Designing a minibinder against the CapF C-terminal domain

A binder for an exposed β-sheet has to cover a broad surface whose side chains differ in size and polarity. This site, on a bacterial protein containing the C-terminal domain of the capsular polysaccharide assembling protein CapF, consisted mostly of strands rich in valine, isoleucine and leucine, mixed with aromatic and polar residues. An 88-residue helical minibinder had to fit against it.

Target sequence: MKMNVDNRGSFTELVHTLNCGQVSINISKPGITKGEHWHNTKWEQFIVVSGHGLIQLRKEGTDEVLDYEVSGDKIQSVIMLPGYTHNIINLSDTEDLVTVMYCNEIFDPNRPDTYFDKVEK

Starting binder: GLSFFELADRYENLLKDIFRRGKGKKTISKKDVKALEKLAKRMLKKAGGDKKKIAMAKAFLTIARVFRKDPENAGALREFFAQFGIVN

A model of the two together, with the target as the first chain:
Amino acid sequence: MKMNVDNRGSFTELVHTLNCGQVSINISKPGITKGEHWHNTKWEQFIVVSGHGLIQLRKEGTDEVLDYEVSGDKIQSVIMLPGYTHNIINLSDTEDLVTVMYCNEIFDPNRPDTYFDKVEK
Amino acid sequence: GLSFFELADRYENLLKDIFRRGKGKKTISKKDVKALEKLAKRMLKKAGGDKKKIAMAKAFLTIARVFRKDPENAGALREFFAQFGIVN
Repeated sequence: MKMNVDNRGSFTELVHTLNCGQVSINISKPGITKGEHWHNTKWEQFIVVSGHGLIQLRKEGTDEVLDYEVSGDKIQSVIMLPGYTHNIINLSDTEDLVTVMYCNEIFDPNRPDTYFDKVEK
Repeated sequence: GLSFFELADRYENLLKDIFRRGKGKKTISKKDVKALEKLAKRMLKKAGGDKKKIAMAKAFLTIARVFRKDPENAGALREFFAQFGIVN
């Protein structure tokens, strides 16, 4: 399955890497927050290519929240290491947030390695 | 004609080829952007009423239009893809 669509937006696989990774296109509707989870072995890298958003990270077991405001006007990457709960928030009231996402592992529904924890408590 | 997913494969391969050819360049050509956009529009036509296929085609179209608006974004995405072995 290469795509998921709902009222919050879409997540579409673009490319599998030669070894094990996956690159996908995520589209979040205005005001939508996605994520709020951490991984034990997976790591991810996000590049926002359109829109205006906020990526927040917090290392599990700590209190410090790291904020990265991101937009398509100044492209930068943000890396989510294992053990960091993270989210991505569409700060726009009107525009979609379009993010290219890399994960070093192809999703396995039998081993999702995804654990809920809100970034901000 | 090509099926929806054959068009998607063509788009993905064209994107990889554009990034491979563009090593060291900061911009993507208008010709290449038009080619990506054309493939995504063909996907949208082949999607019919299938909501999932429509969403995929629109995502591909959005990427092409980001490059149309700001061709220098191609350099940042090329470096991102090269970092993970997708285009080298």

Every structure and binding effect described here was computed, and none was measured. Each mutant was built on the best design so far, called the baseline, and compared with it. All mutations were in the binder.

1. N73K changed a helix 4 asparagine that rested against target I75. Predicted affinity increased sharply, and the mutant became the baseline. The lysine kept that contact, reached target V49 and G72, and hydrogen-bonded to the V49 backbone. Its length probably let it reach a carbonyl that asparagine could not. Elsewhere, binder T62 met target I27, binder F80 met target M101, and binder Q83 hydrogen-bonded to target Q45.

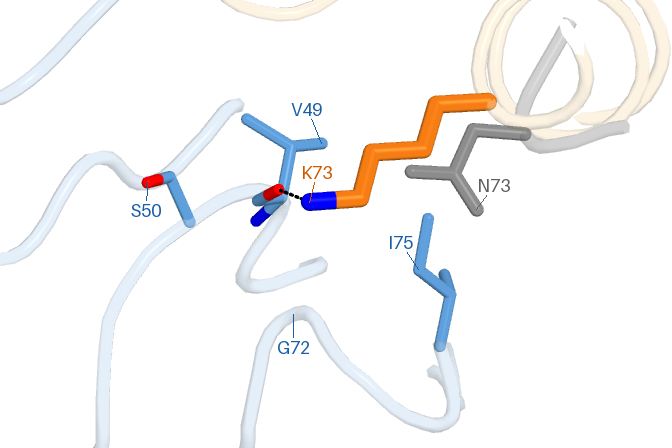
N73K, with the old side chain in gray, the new one in orange, and target V49, S50, G72 and I75 in blue. Dashes in these pictures mark polar contacts in a single prediction; the discussion ignores those that don't recur across predictions.

2. A55L enlarged a helix 3 alanine that touched target V5. The mutant scored below the baseline and was dropped. Leucine still reached only V5, so its bulk may have crowded the interface without finding another partner.

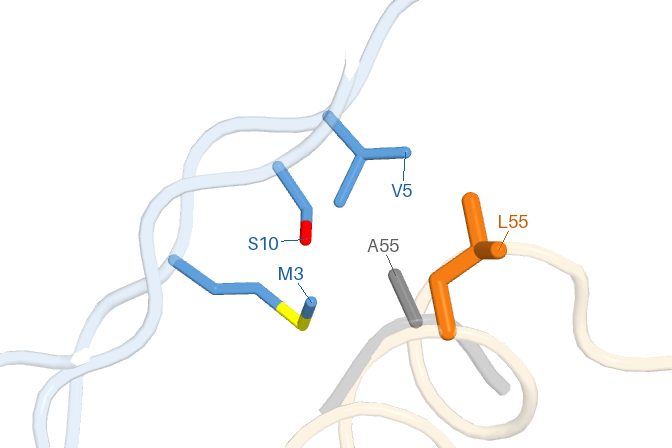
A55L beside target M3, V5 and S10.

3. F80N+F81I replaced two helix 4 rings. Binder F80 lay across target Q45, I47, V100, M101 and Y102, and binder F81 against target V15 and V23. The pair underperformed badly in silico and was discarded. The asparagine kept target I47 and made hydrogen bonds with target Q45 and S77, while the isoleucine only grazed I47. Polar bonds apparently could not replace the surface buried by the rings, though neither mutation was tested alone.

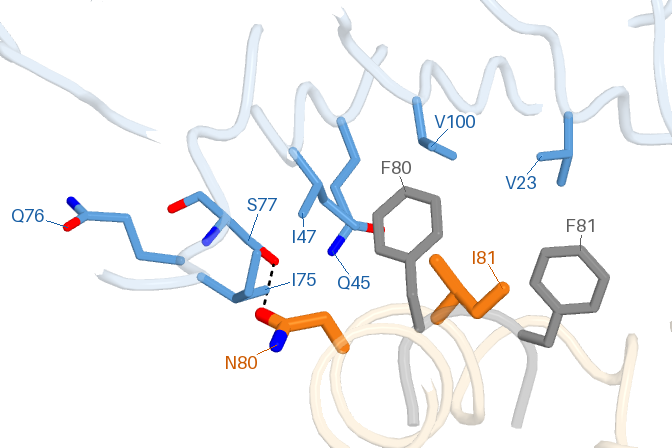
F80N+F81I among target V23, Q45, I47, S77 and V100.

4. A59I+Q83A altered a helix 3 alanine facing target I25 and the helix 4 glutamine bonded to target Q45. Predicted affinity decreased steeply, so the baseline stood. The mutant could not be placed reliably on the target. A branched side chain may not have fitted the alanine's space, but losing the hydrogen bond could also have contributed.

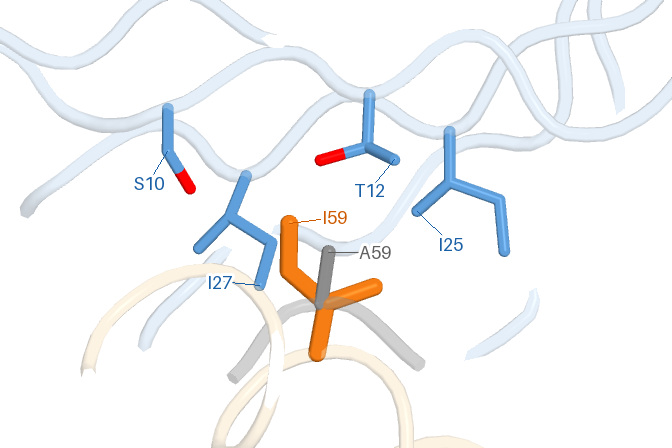
A59I with target S10, T12, I25 and I27.

5. V66I+L77V lengthened a helix 3 residue touching target V49 and shortened a helix 4 residue touching target V100. This mutant outperformed the baseline in silico, and both mutations were kept. The isoleucine settled against target S50 and V98, the valine merely brushed target I47 and V49, and binder I86 picked up target V23. Redistributing hydrophobic bulk may have improved how the two helices sat on the sheet.

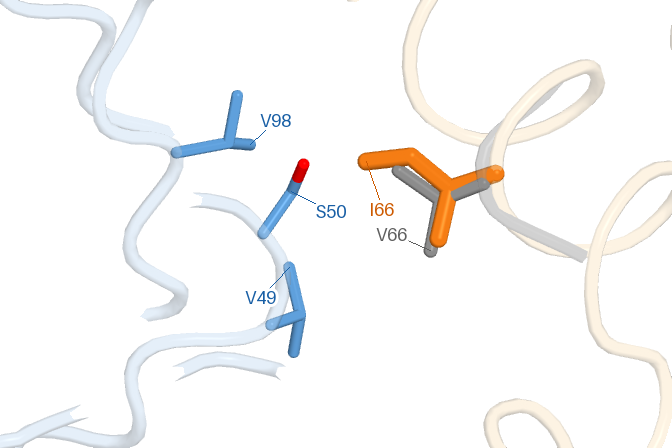
V66I next to target V49, S50 and V98.

6. K16L+I63L replaced a helix 1 lysine that had no lasting target contact and a helix 3 isoleucine lying on target I25. Predicted affinity increased, making this the baseline. Binder L16 now covered target V15, while L63 stayed on target I25. Binder I86 gained target T17 and Y102, although some contacts elsewhere lapsed. Placing a hydrophobic residue beside a valine was a plausible source of the gain, but the two mutations were not separated.

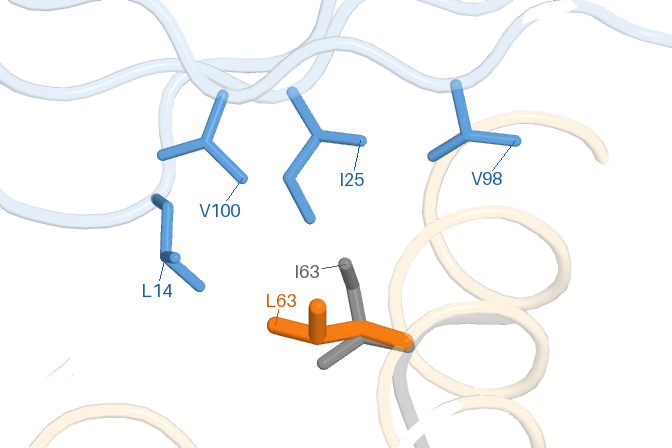
I63L with target L14, I25, V98 and V100.

7. Y11F removed the hydroxyl from a helix 1 tyrosine that leaned on target L14. The mutant scored level with the baseline and was not kept. Phenylalanine made the same contact, suggesting that the ring was sufficient there.

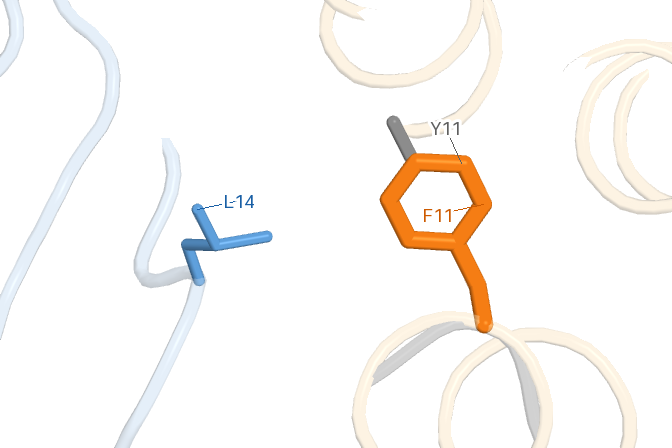
Y11F beside target L14.

8. V77M put a longer, flexible side chain in helix 4, where valine skimmed target I47 and V49. Predicted affinity was essentially unchanged, and valine stayed. Methionine reached target V100, but binder T62 lost target V98, so the two effects may have offset each other.

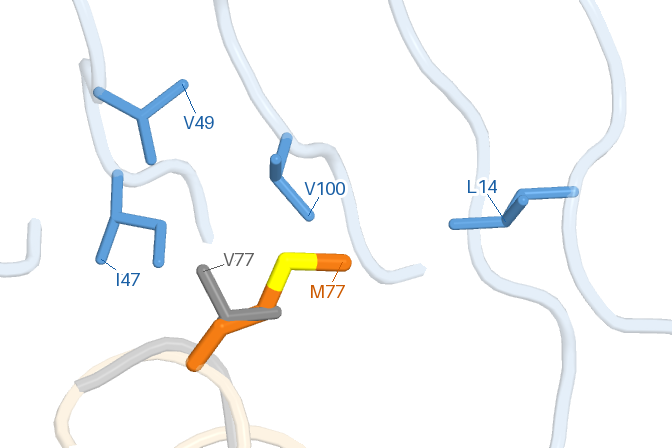
V77M among target L14, I47, V49 and V100.

9. M56A trimmed a helix 3 methionine that contacted target M1, M3 and T12. It scored above the baseline and was carried forward. Alanine still touched M3 and T12, while in helix 1, binder F4 gained target M3 and binder F5 gained target M1 and M3. Removing bulk probably let the target's N-terminal segment settle against those rings.

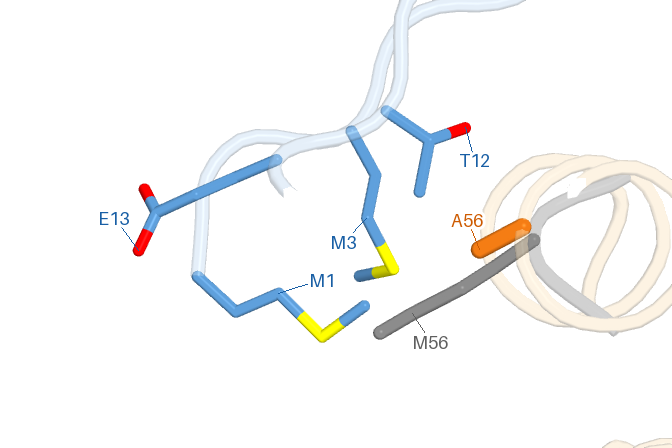
M56A near target M1, M3, T12 and E13.

10. A59R+L63N introduced a charged and a polar residue at two helix 3 positions that both faced target I25. The mutant scored far below the baseline and was rejected. No dependable bound structure emerged, so contacts could not explain the result. Burying a large, charged arginine against isoleucine seemed a likely problem, possibly compounded by the asparagine.

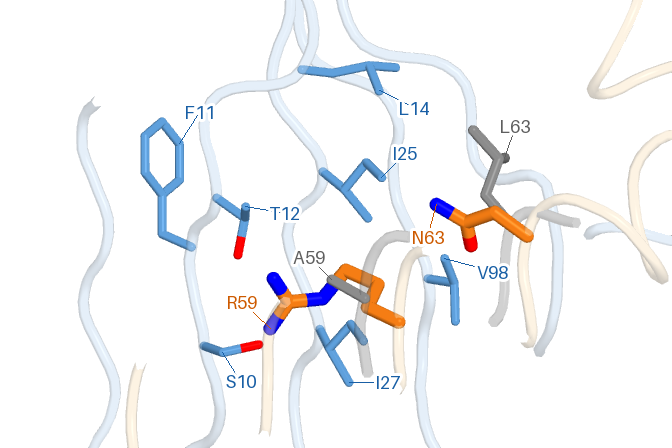
A59R+L63N laid onto the baseline's pose, with target T12, L14, I25, I27 and V98.

11. E12K+L63Q reversed the charge of a helix 1 glutamate that touched target V15 and hydrogen-bonded to the backbone of target H16. It also replaced the leucine on target I25. The pair performed much like the baseline in silico and was set aside. Lysine only brushed target L14, glutamine stayed on I25, and binder I86 lost target Y102. Glutamine's methylene groups may have supplied enough of the packing that leucine had provided.

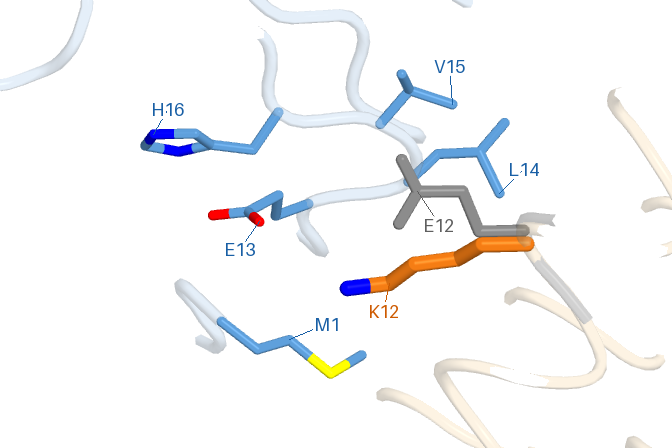
E12K alongside target L14, V15 and H16.

12. F5K+E12R changed two helix 1 residues, the ring on target M1 and M3 and the glutamate at target V15 and H16. Predicted affinity held steady, and the baseline remained. Lysine found no stable partner, but arginine lay against target M1 and L14 and hydrogen-bonded to the L14 backbone. These contacts may have compensated for the missing ring and the glutamate's bond.

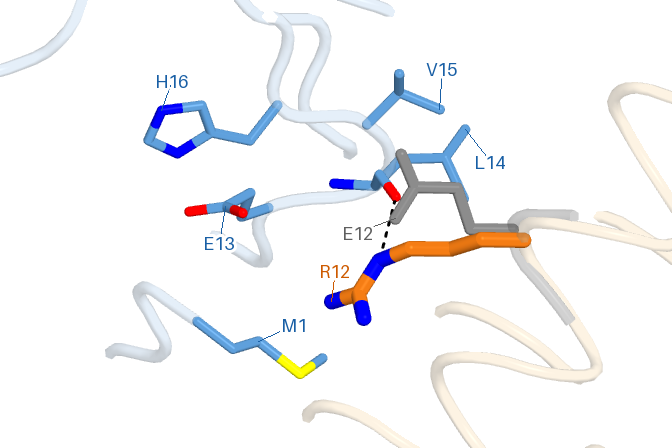
E12R with target M1, L14, V15 and H16.

13. Q83E placed a negative charge on the helix 4 residue that hydrogen-bonded to target Q45. The mutant scored on a par with the baseline and was not adopted. Glutamate kept the bond, presumably because it has glutamine's reach and can also accept a hydrogen bond from an amide.

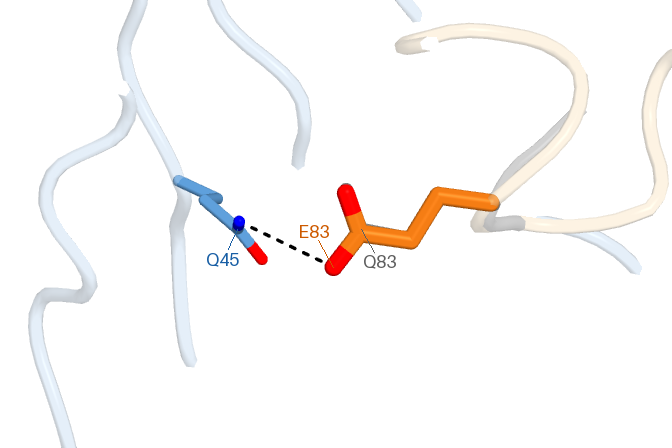
Q83E opposite target Q45.

14. E12F put an aromatic ring in place of the helix 1 glutamate at target V15 and H16. Predicted affinity decreased, so glutamate stayed. Phenylalanine touched V15 but could not bond to the H16 backbone, and binder I86 lost target Y102. The lysine and arginine mutants had tolerated both losses, so contacts alone did not explain the drop. This position may have preferred a flexible, polar side chain.

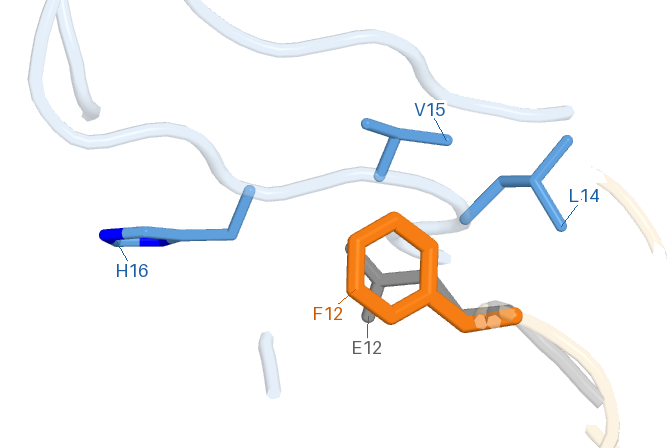
E12F beside target L14, V15 and H16.

15. A59S+T62A changed two helix 3 residues, the alanine on target I25 and a threonine on target I27 and V98. In silico the mutant roughly matched the baseline, which was retained. Serine kept I25 and hydrogen-bonded to target S10 and T12, whereas the new alanine hardly reached I27. Serine seemed small enough to fit, and its bonds may have balanced the lost packing.

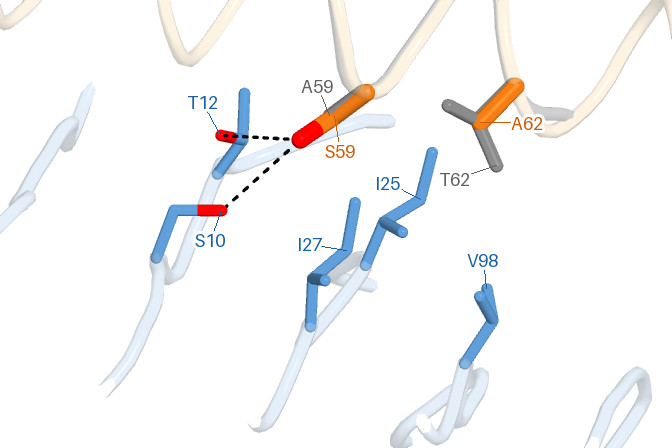
A59S+T62A with target S10, T12, I25, I27 and V98.

16. K53W+F84M replaced a helix 3 lysine touching target M3 and a helix 4 ring set against target W43, Q45 and Y102. There was no appreciable change in predicted affinity, and neither mutation was kept. Tryptophan found only M3, while methionine held W43 and Y102 but lost Q45. A flexible hydrophobic chain could apparently cover those aromatics too, unless the tryptophan masked a cost.

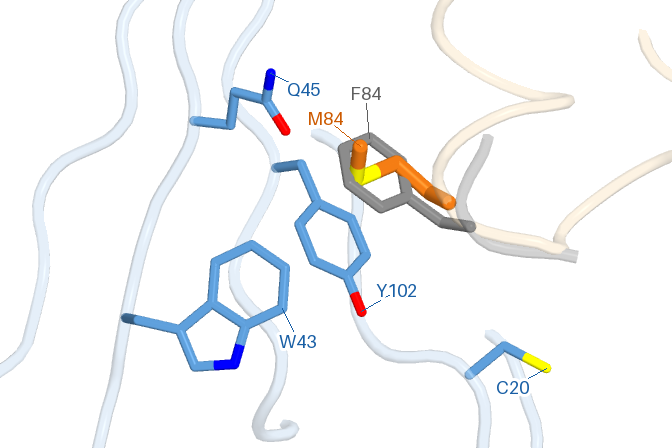
F84M among target C20, W43, Q45 and Y102.

17. V77A shrank the helix 4 valine that lightly touched target I47 and V49. The mutant scored about even with the baseline, and valine again stayed. Alanine kept only a faint contact with I47, suggesting that this side chain contributed little to the interface.

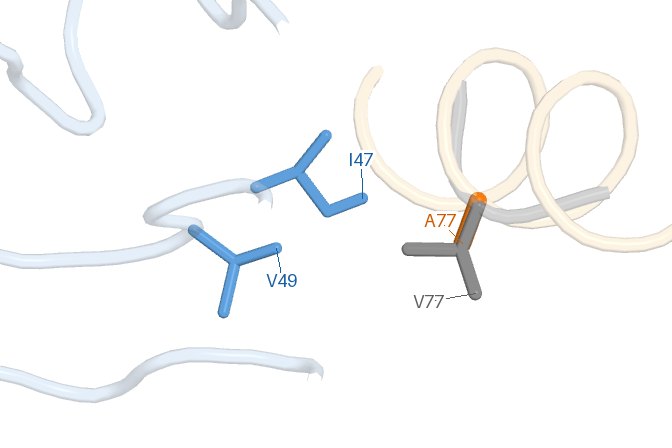
V77A near target I47 and V49.

18. K52Y+V77L replaced a helix 3 lysine on target M3 and restored leucine where valine skimmed target I47 and V49. The pair neither outperformed nor underperformed in silico, leaving the baseline in place. Tyrosine spread over target M3, N4 and V5, and leucine regained target V100. The added contacts brought no predicted benefit, perhaps because neither position was central to the fit.

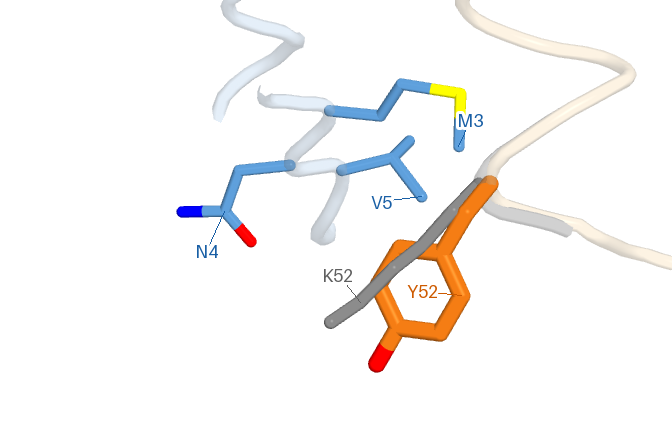
K52Y alongside target M3, N4 and V5.

The best design overall was mutant 9, which carried K16L+M56A+I63L+V66I+N73K+L77V. It scored far above the starting binder, and its interface was predicted with confidence.

Final binder: GLSFFELADRYENLLLDIFRRGKGKKTISKKDVKALEKLAKRMLKKAGGDKKKIAAAKAFLTLARIFRKDPEKAGAVREFFAQFGIVN

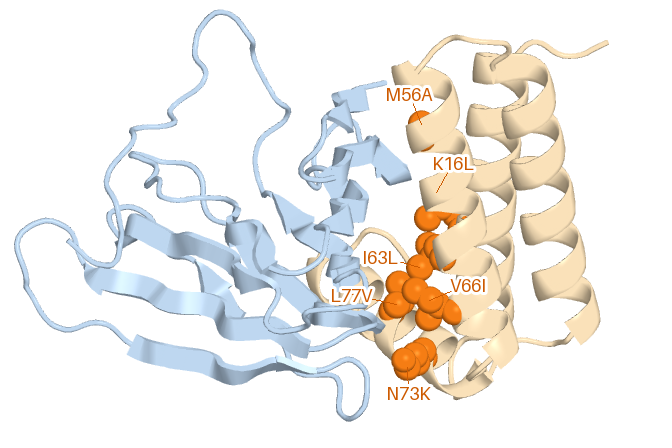
The final complex, with the target in pale blue, the binder in pale orange, and side chains that differ from the start as orange spheres.

The predictions favored a closely fitted hydrophobic face with a few hydrogen bonds. In helix 4, they favored keeping the aromatic pair of binder F80, over target I47, V100 and Y102, and binder F81, over target V15 and V23. Binder position 84 suited a sizeable hydrophobe against target W43 and Y102. The clearest single gain came from lysine at binder position 73, which in the final model bonded to the backbone of target V49 and G72.

In helix 3, the predictions favored small residues at binder positions 55, 56 and probably 59. Binder F60, which was never varied, covered the sheet together with L63 and I66. In helix 1, the preferred design had leucine at 16 against target V15 and a long polar residue of either charge at 12. Binder position 77 accepted several nonpolar sizes, and 83 accepted glutamine or glutamate.

The changes to avoid, by these predictions, were added bulk at binder positions 55 and 56, probably large side chains at 59, phenylalanine at 12, and removing the rings at 80 and 81 together.